Fitting a nanobody to a bacterial HIT domain protein

A surface that mixes acidic side chains, small hydrophobic patches and an exposed strand edge asks several things of a binder at once. Charges and backbone groups need partners to replace the water they lose, while the greasy spots need a close fit. That was the problem posed to a nanobody by this site on a HIT domain-containing protein from Coriobacteriales. The changes in binding described here were all computed, as were the structures, and nothing was measured.

The target sequence: MSGTEPVIWSDENFEIRLPNRPHVDRDDGGHLVVYPKRDVSFRSELPVQEAQALAVLLQALEEAYLFAMRARGLDMVWLNIQDNGNWSLLTDKPRHFHVHLYGRCRTEHGQTPGQALVFPDPHSAIYDEKKQLDEGDIAAIIDRLEANIQKLASQEHGQPYPLR

The starting nanobody: QVQLQESGGGLVQAGGSLRLSCAAAGRTSGIVAMGWFRQAPGKEREFVGTMTLKDGKTYYADSVKGRFIISRDNAKNTVYLQMNSLKPEDTAVYYCAALSFNKAANRYNRYWGQGTQVTVSS

Predicted complex (target, then binder):
Amino acid sequence: MSGTEPVIWSDENFEIRLPNRPHVDRDDGGHLVVYPKRDVSFRSELPVQEAQALAVLLQALEEAYLFAMRARGLDMVWLNIQDNGNWSLLTDKPRHFHVHLYGRCRTEHGQTPGQALVFPDPHSAIYDEKKQLDEGDIAAIIDRLEANIQKLASQEHGQPYPLR
Amino acid sequence: QVQLQESGGGLVQAGGSLRLSCAAAGRTSGIVAMGWFRQAPGKEREFVGTMTLKDGKTYYADSVKGRFIISRDNAKNTVYLQMNSLKPEDTAVYYCAALSFNKAANRYNRYWGQGTQVTVSS
């Protein structure tokens, strides 16, 4: 993975990055990626505590993303949260676990509304035309995310996650 | 590193107006957006509106659209929130927020002011 993608938020375990070549256009809902700071190939290689922290972060980020983008005028109805490992079949490079968040709008143009997201060949020119989330989108998402995390932190006093 | 200072809060009767100011200092060249958030007692912080500084585009929460206007001065280091037709439900601490891009670190950073109280009496 390129290390040149901007980091829009991070904590001790994870970074949220803005893809330079988003898979979903900003006006169709946009695209963010969550990376663990730990170098792992698969989700199952995360320590339990980090796997639990990831679940909580994704919950907080999902709400923030939907809320912020709706407030900014998108008719966003869903957020696909996906691990995409299929393109790693095309390279000998080490794979790095990461989680994609893709916005879904009722009026999306780059996909067929109501159908599974389809992402052709990673070298396709269709990705060159897609717009990133803009600076206002990022600001709104981060603000809501930080509020969500603060709220969750005030509710958790060392409680273990459900996997125990 | 960015410092934000709000001013202009206070007590106002319903139907009245207030204008908040937020001055940015420090490494302001990286600021890409400035905006306003508010938090009423016992409620979560909520988005009010933001301005993307590159093109001056503004976006507002539905609850304030048409009543609140974000503007900036010519130096672009200060943004304002003009609050018109105020309602008791607008009572909150109002926070200025800035989003800055640090090119060397390739990272976005969020900065917050300390907040200014707005109280709207019925």

Residues are numbered sequentially along each chain, without an antibody numbering scheme. Each candidate was made from the best design so far, the template, and compared with it.

The first candidate was N106H+R107L, in CDR3. N106 had hydrogen-bonded to the backbone of target T4 and V7 and rested on P6. R107 had touched target V7, hydrogen-bonded to S10 and formed a salt bridge with E15. The prediction was a worse binder. No reliable pose emerged, though leucine could not have replaced arginine's polar bonds.

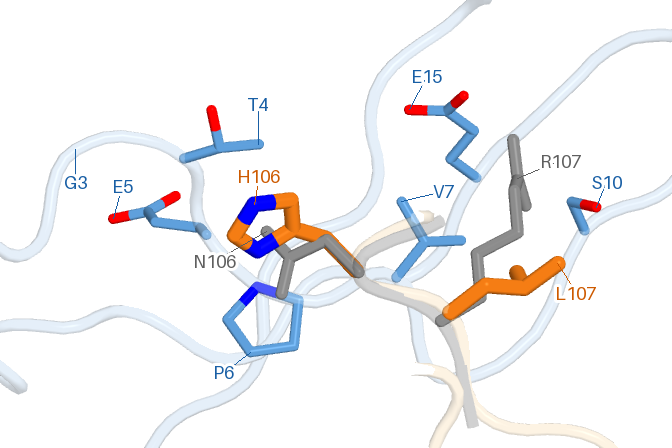
N106H+R107L near target T4, P6, V7, S10 and E15, with old side chains gray, new ones orange and target residues blue. Only one of the repeated predictions is pictured each time, with dashes for its possible hydrogen bonds; a bond that most other predictions lack is treated as absent in the text.

R107N changed that arginine alone. Against the template, predicted binding was weaker. Asparagine still touched target V7 but lost S10 and E15, suggesting that this position needs reach and positive charge as well as polarity.

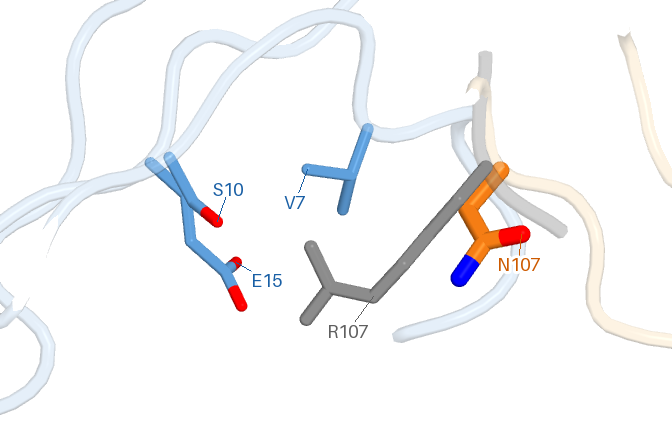
R107N beside target V7, S10 and E15.

Next came Y59E+L99F+Y108E+R110T. Y59 had leaned on target R72, and L99 on I138 and A139. Y108 had paired with the backbone of target V7 and covered P6, I8 and I138, while R110 had touched I142 and formed a salt bridge with D143. The computed call was that binding was sharply down. The pose was uncertain, but putting an acid on a hydrophobic patch and removing a salt bridge were both plausible costs.

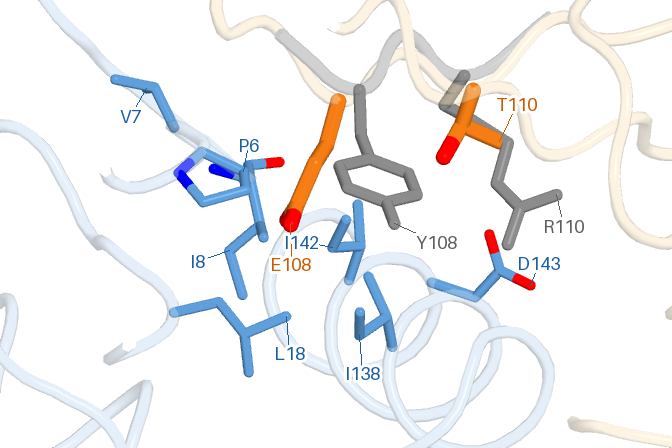
Y108E+R110T overlaid on the template's pose, near target I8, I138, I142 and D143.

N106I+R110K altered the asparagine by target T4 and the arginine by D143. This variant was predicted to bind less strongly than the template. Isoleucine kept the backbone pairing with target V7 but only pressed against T4, without a hydrogen bond. Lysine kept the salt bridge but lost the packing on target I142 and D143. Either loss could have mattered.

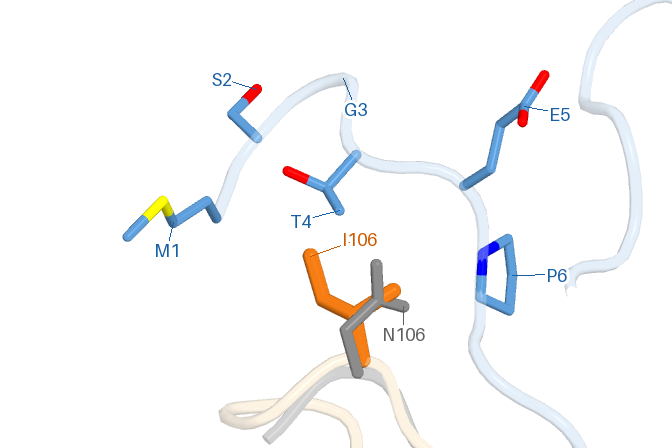
N106I beside target T4, E5 and P6.

T50K+Y59H+N106D+R107W replaced T50 and Y59, which had grazed and touched target R72 respectively, along with the CDR3 pair spanning target T4 to E15. Basically, this pushed predicted binding far downward. No pose could be trusted, but losing the arginine while adding an acid near an acidic surface may have contributed.

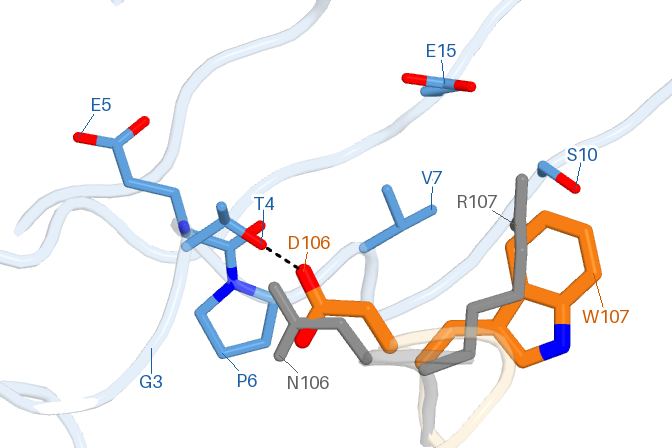
N106D+R107W near target T4, E5, V7, S10 and E15.

V32P changed a CDR1 valine lying against target E135. It seemed to leave predicted affinity lower. Proline kept that contact, while the binder's Y59 moved from target R72 to F67 and A140, and its E44 reached Q150. The contacts did not explain the drop, although proline may have constrained the loop.

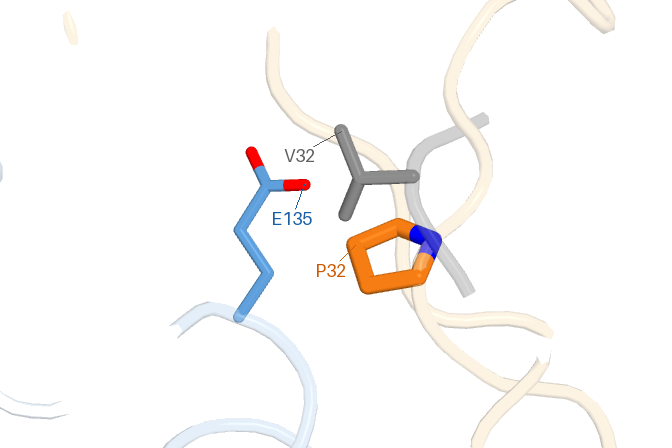
V32P beside target E135.

In T52I+A104S, the CDR2 threonine had only brushed target E135 and G136, and the alanine had made no lasting contact. The prediction was a much better binder, which became the template. Isoleucine settled on target G136, while serine stayed unengaged. The binder's E44 also gained target Q150 and S154, and L99 gained I142. Glycine leaves a helix surface open, so a larger hydrophobic neighbor may have filled a gap, though neither substitution was tested alone.

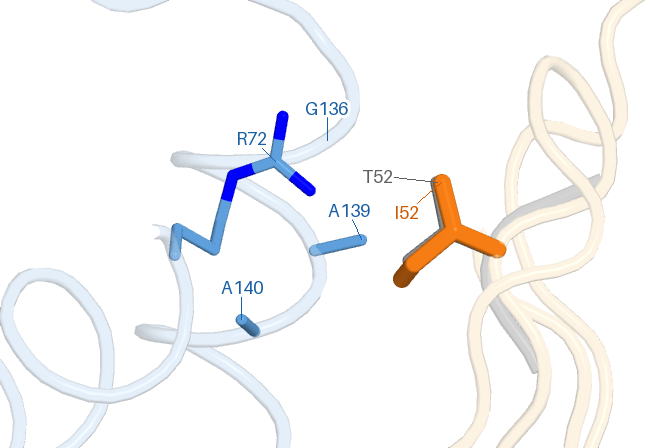
T52I near target G136, A139 and A140, with the old binder overlaid on the new pose.

K54Y+D55W+L99M+Y108I followed. K54 and D55 had skimmed target E135 and R72, L99 had rested on A139 and I142, and Y108 had lain along V7, I8 and I138. Against the template, predicted binding was much weaker. With no dependable pose, the cause remained unclear.

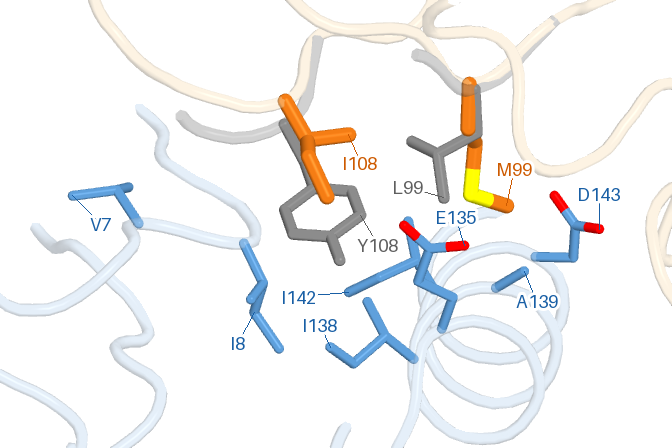
Y108I+L99M overlaid on the template's pose, near target I8, I138, A139 and I142.

S29D+A33S+I52L+L53W involved I52 on target G136, A33 at the fringe of A139, and two residues without steady contacts. The computed call was that binding was up, and all four substitutions were carried forward. Leucine stayed on target G136, serine remained marginal, and D29 and W53 found no regular partners. The binder even lost a hydrogen bond from T50 to target D143 and the contact of L99 with I142, so the contacts did not account for the gain.

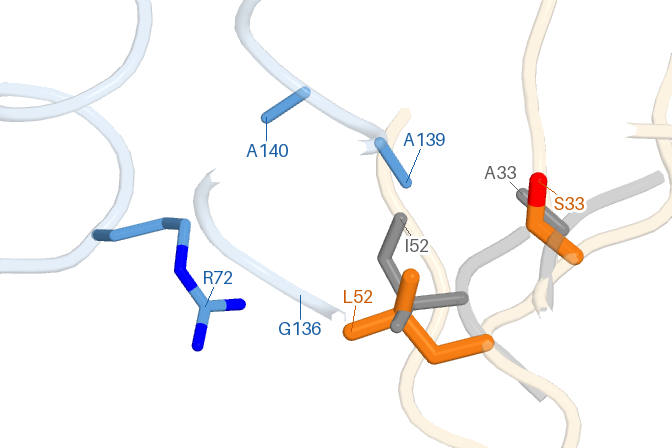
I52L+A33S near target G136, A139 and A140.

R110M replaced an arginine that by then formed salt bridges with target D143 and E146. The variant was predicted to bind far less strongly than the template. Methionine found no steady partner, the pose shifted, and contacts with target Q150, R72 and S10 disappeared. The positive charge had probably helped hold the whole nanobody in position.

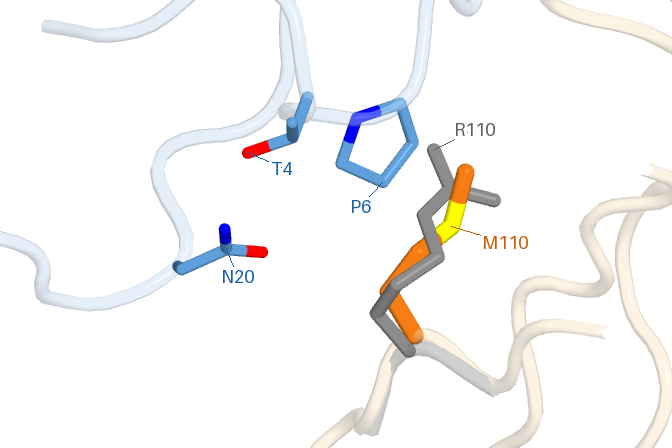
R110M near target T4, P6 and N20, with the old binder overlaid on the new pose.

N106D+R110Q changed the hydrogen-bond partner of target T4 and the same bridging arginine. In the model, this pushed binding steeply downward, leaving no convincing pose. Glutamine cannot form salt bridges, and aspartate added negative charge, so both may have suited this acidic site poorly.

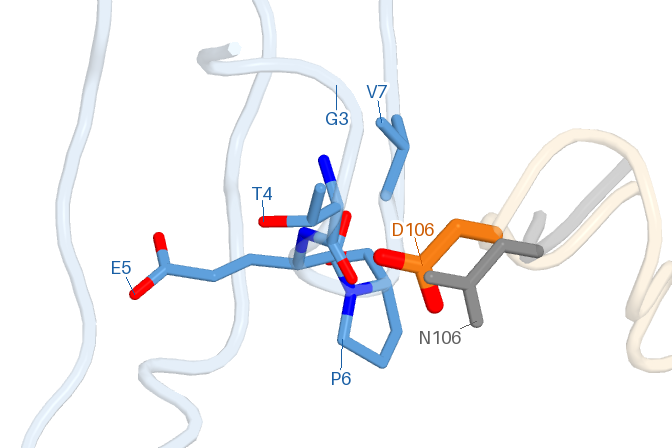
N106D overlaid on the template's pose, near target T4, E5, P6 and V7.

In L52N+G56D+K57R+L99I, the leucines had sat on target G136 and A139, while G56 and K57 had lacked steady contacts. This appeared to leave predicted affinity lower. N52 hydrogen-bonded to the backbone of target G136, I99 touched I142, and D56 stayed free. R57 bonded to the backbone of target A71 but approached the positive R72. That repulsion, or the lost packing on G136, may have outweighed the new bonds.

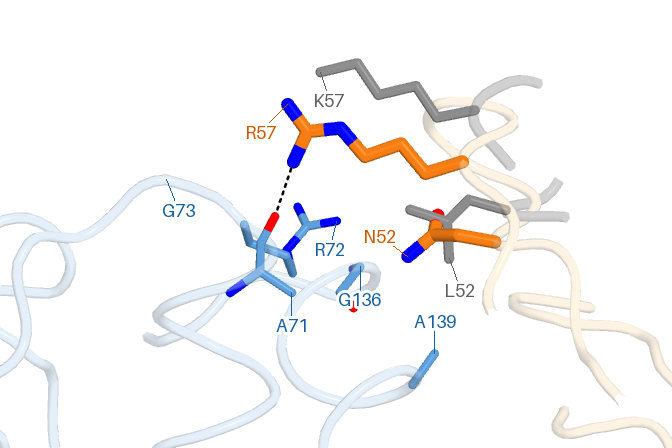
L52N+K57R near target A71, R72 and G136.

L52V+F101Y+R107F+Y108L changed the leucine on target G136, a phenylalanine grazing P6, the arginine bonded to S10 and E15, and the tyrosine over I8 and I138. The prediction was a much worse binder. V52 kept target G136 and Y101 rested on P6, but F107 retained only V7, and L108 lost I138. Given R107N, the missing arginine was a likely contributor.

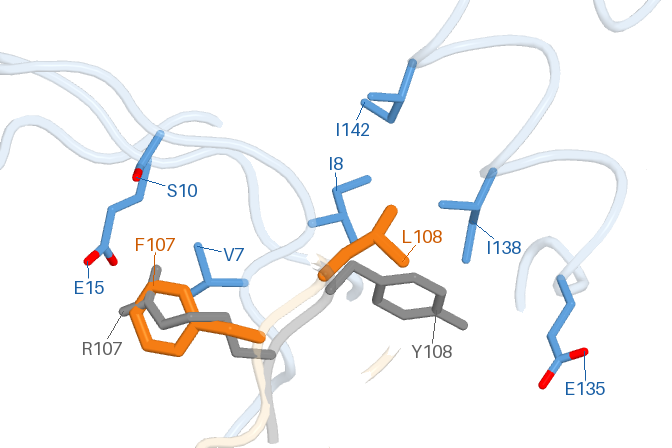
Y108L+R107F near target V7, I8, S10, E15 and I138.

V32Y+Y108L changed the valine on target E135 and that same tyrosine. Against the template, predicted binding was about equivalent, and the template stayed. L108 kept the backbone pairing with target V7 and the contact with I8. It gave up target I138, which Y32 now touched along with E135, so one substitution may have compensated for the other.

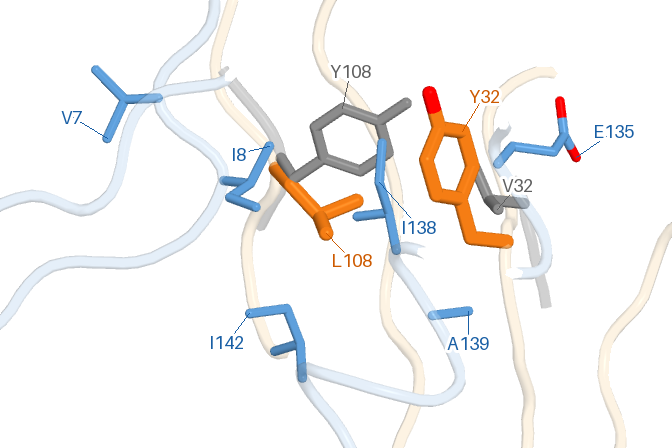
Y108L+V32Y near target I8, E135 and I138.

T50I+L52D+F101D+N106V replaced light contacts with target D143 and P6 at binder positions 50 and 101, the leucine on G136, and the asparagine bonded to T4. The computed call was that binding was far down. No pose was reliable, but trading hydrophobic residues for acids near an acidic surface was a plausible cause.

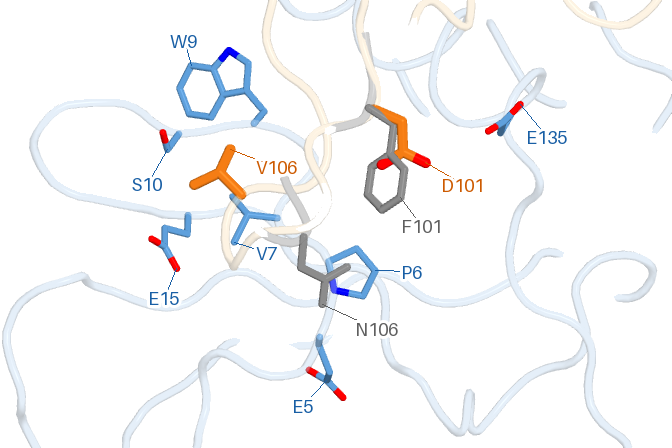
N106V+F101D overlaid on the template's pose, near target E5, P6, V7 and E135.

K57S shortened a CDR2 lysine that had no steady target contact. The variant was predicted to bind more strongly than the template and replaced it. Serine had no steady partner either, but the binder's Y59 left target R72 to touch A140 and hydrogen-bond to its backbone, and T50 bonded to D143. Removing a positive charge near target R72 may have let the loop settle, which would also fit the result with R57.

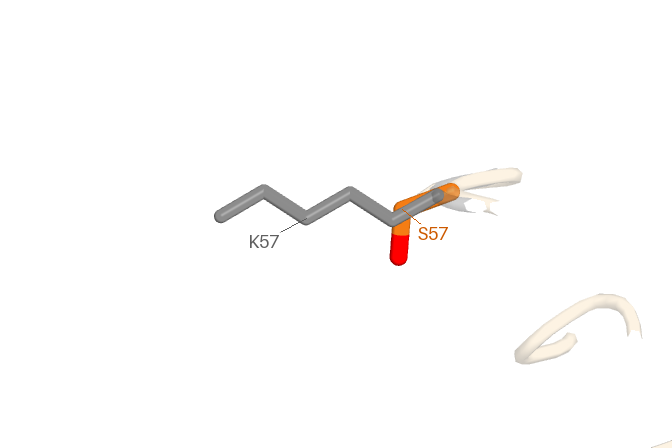
K57S, with no target residue close enough to be drawn.

That candidate was the best overall. It carried S29D+A33S+T52L+L53W+K57S+A104S relative to the start and was predicted to bind far better, with a confidently modelled interface.

The final nanobody: QVQLQESGGGLVQAGGSLRLSCAAAGRTDGIVSMGWFRQAPGKEREFVGTMLWKDGSTYYADSVKGRFIISRDNAKNTVYLQMNSLKPEDTAVYYCAALSFNKSANRYNRYWGQGTQVTVSS

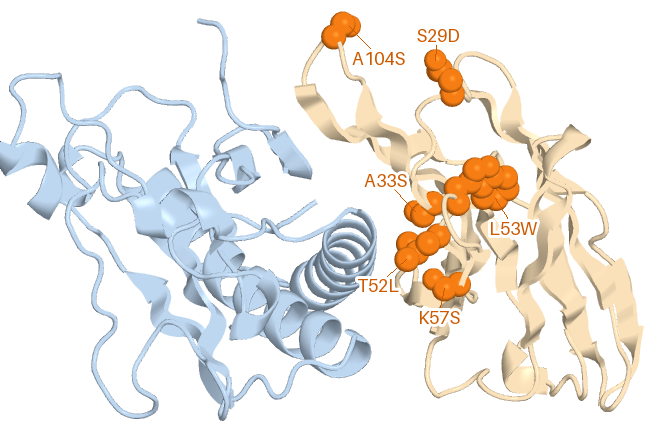
The final complex, with the target pale blue, the binder pale orange and side chains that differ from the start as orange spheres.

The predictions favor two arginines in the binder's CDR3, R107 for target S10 and E15, and R110 for target D143 and E146. Single substitutions support both. Between and beside them, binder positions 106 and 108 pair with the backbone of target V7. Asparagine was preferred at 106, though never changed alone, and 108 appears to need a hydrophobic side chain over target I8, with tyrosine also reaching I138.

Along the target's helix, the favored designs put leucine or isoleucine at binder position 52 against G136, and kept L99 on A139. The best also had a small, neutral serine at 57, with binder T50 and Y59 hydrogen-bonding to target D143. The predictions argue against removing either arginine or placing proline at binder position 32. More tentatively, they discourage acids at the binder's contact positions and positive charge near target R72.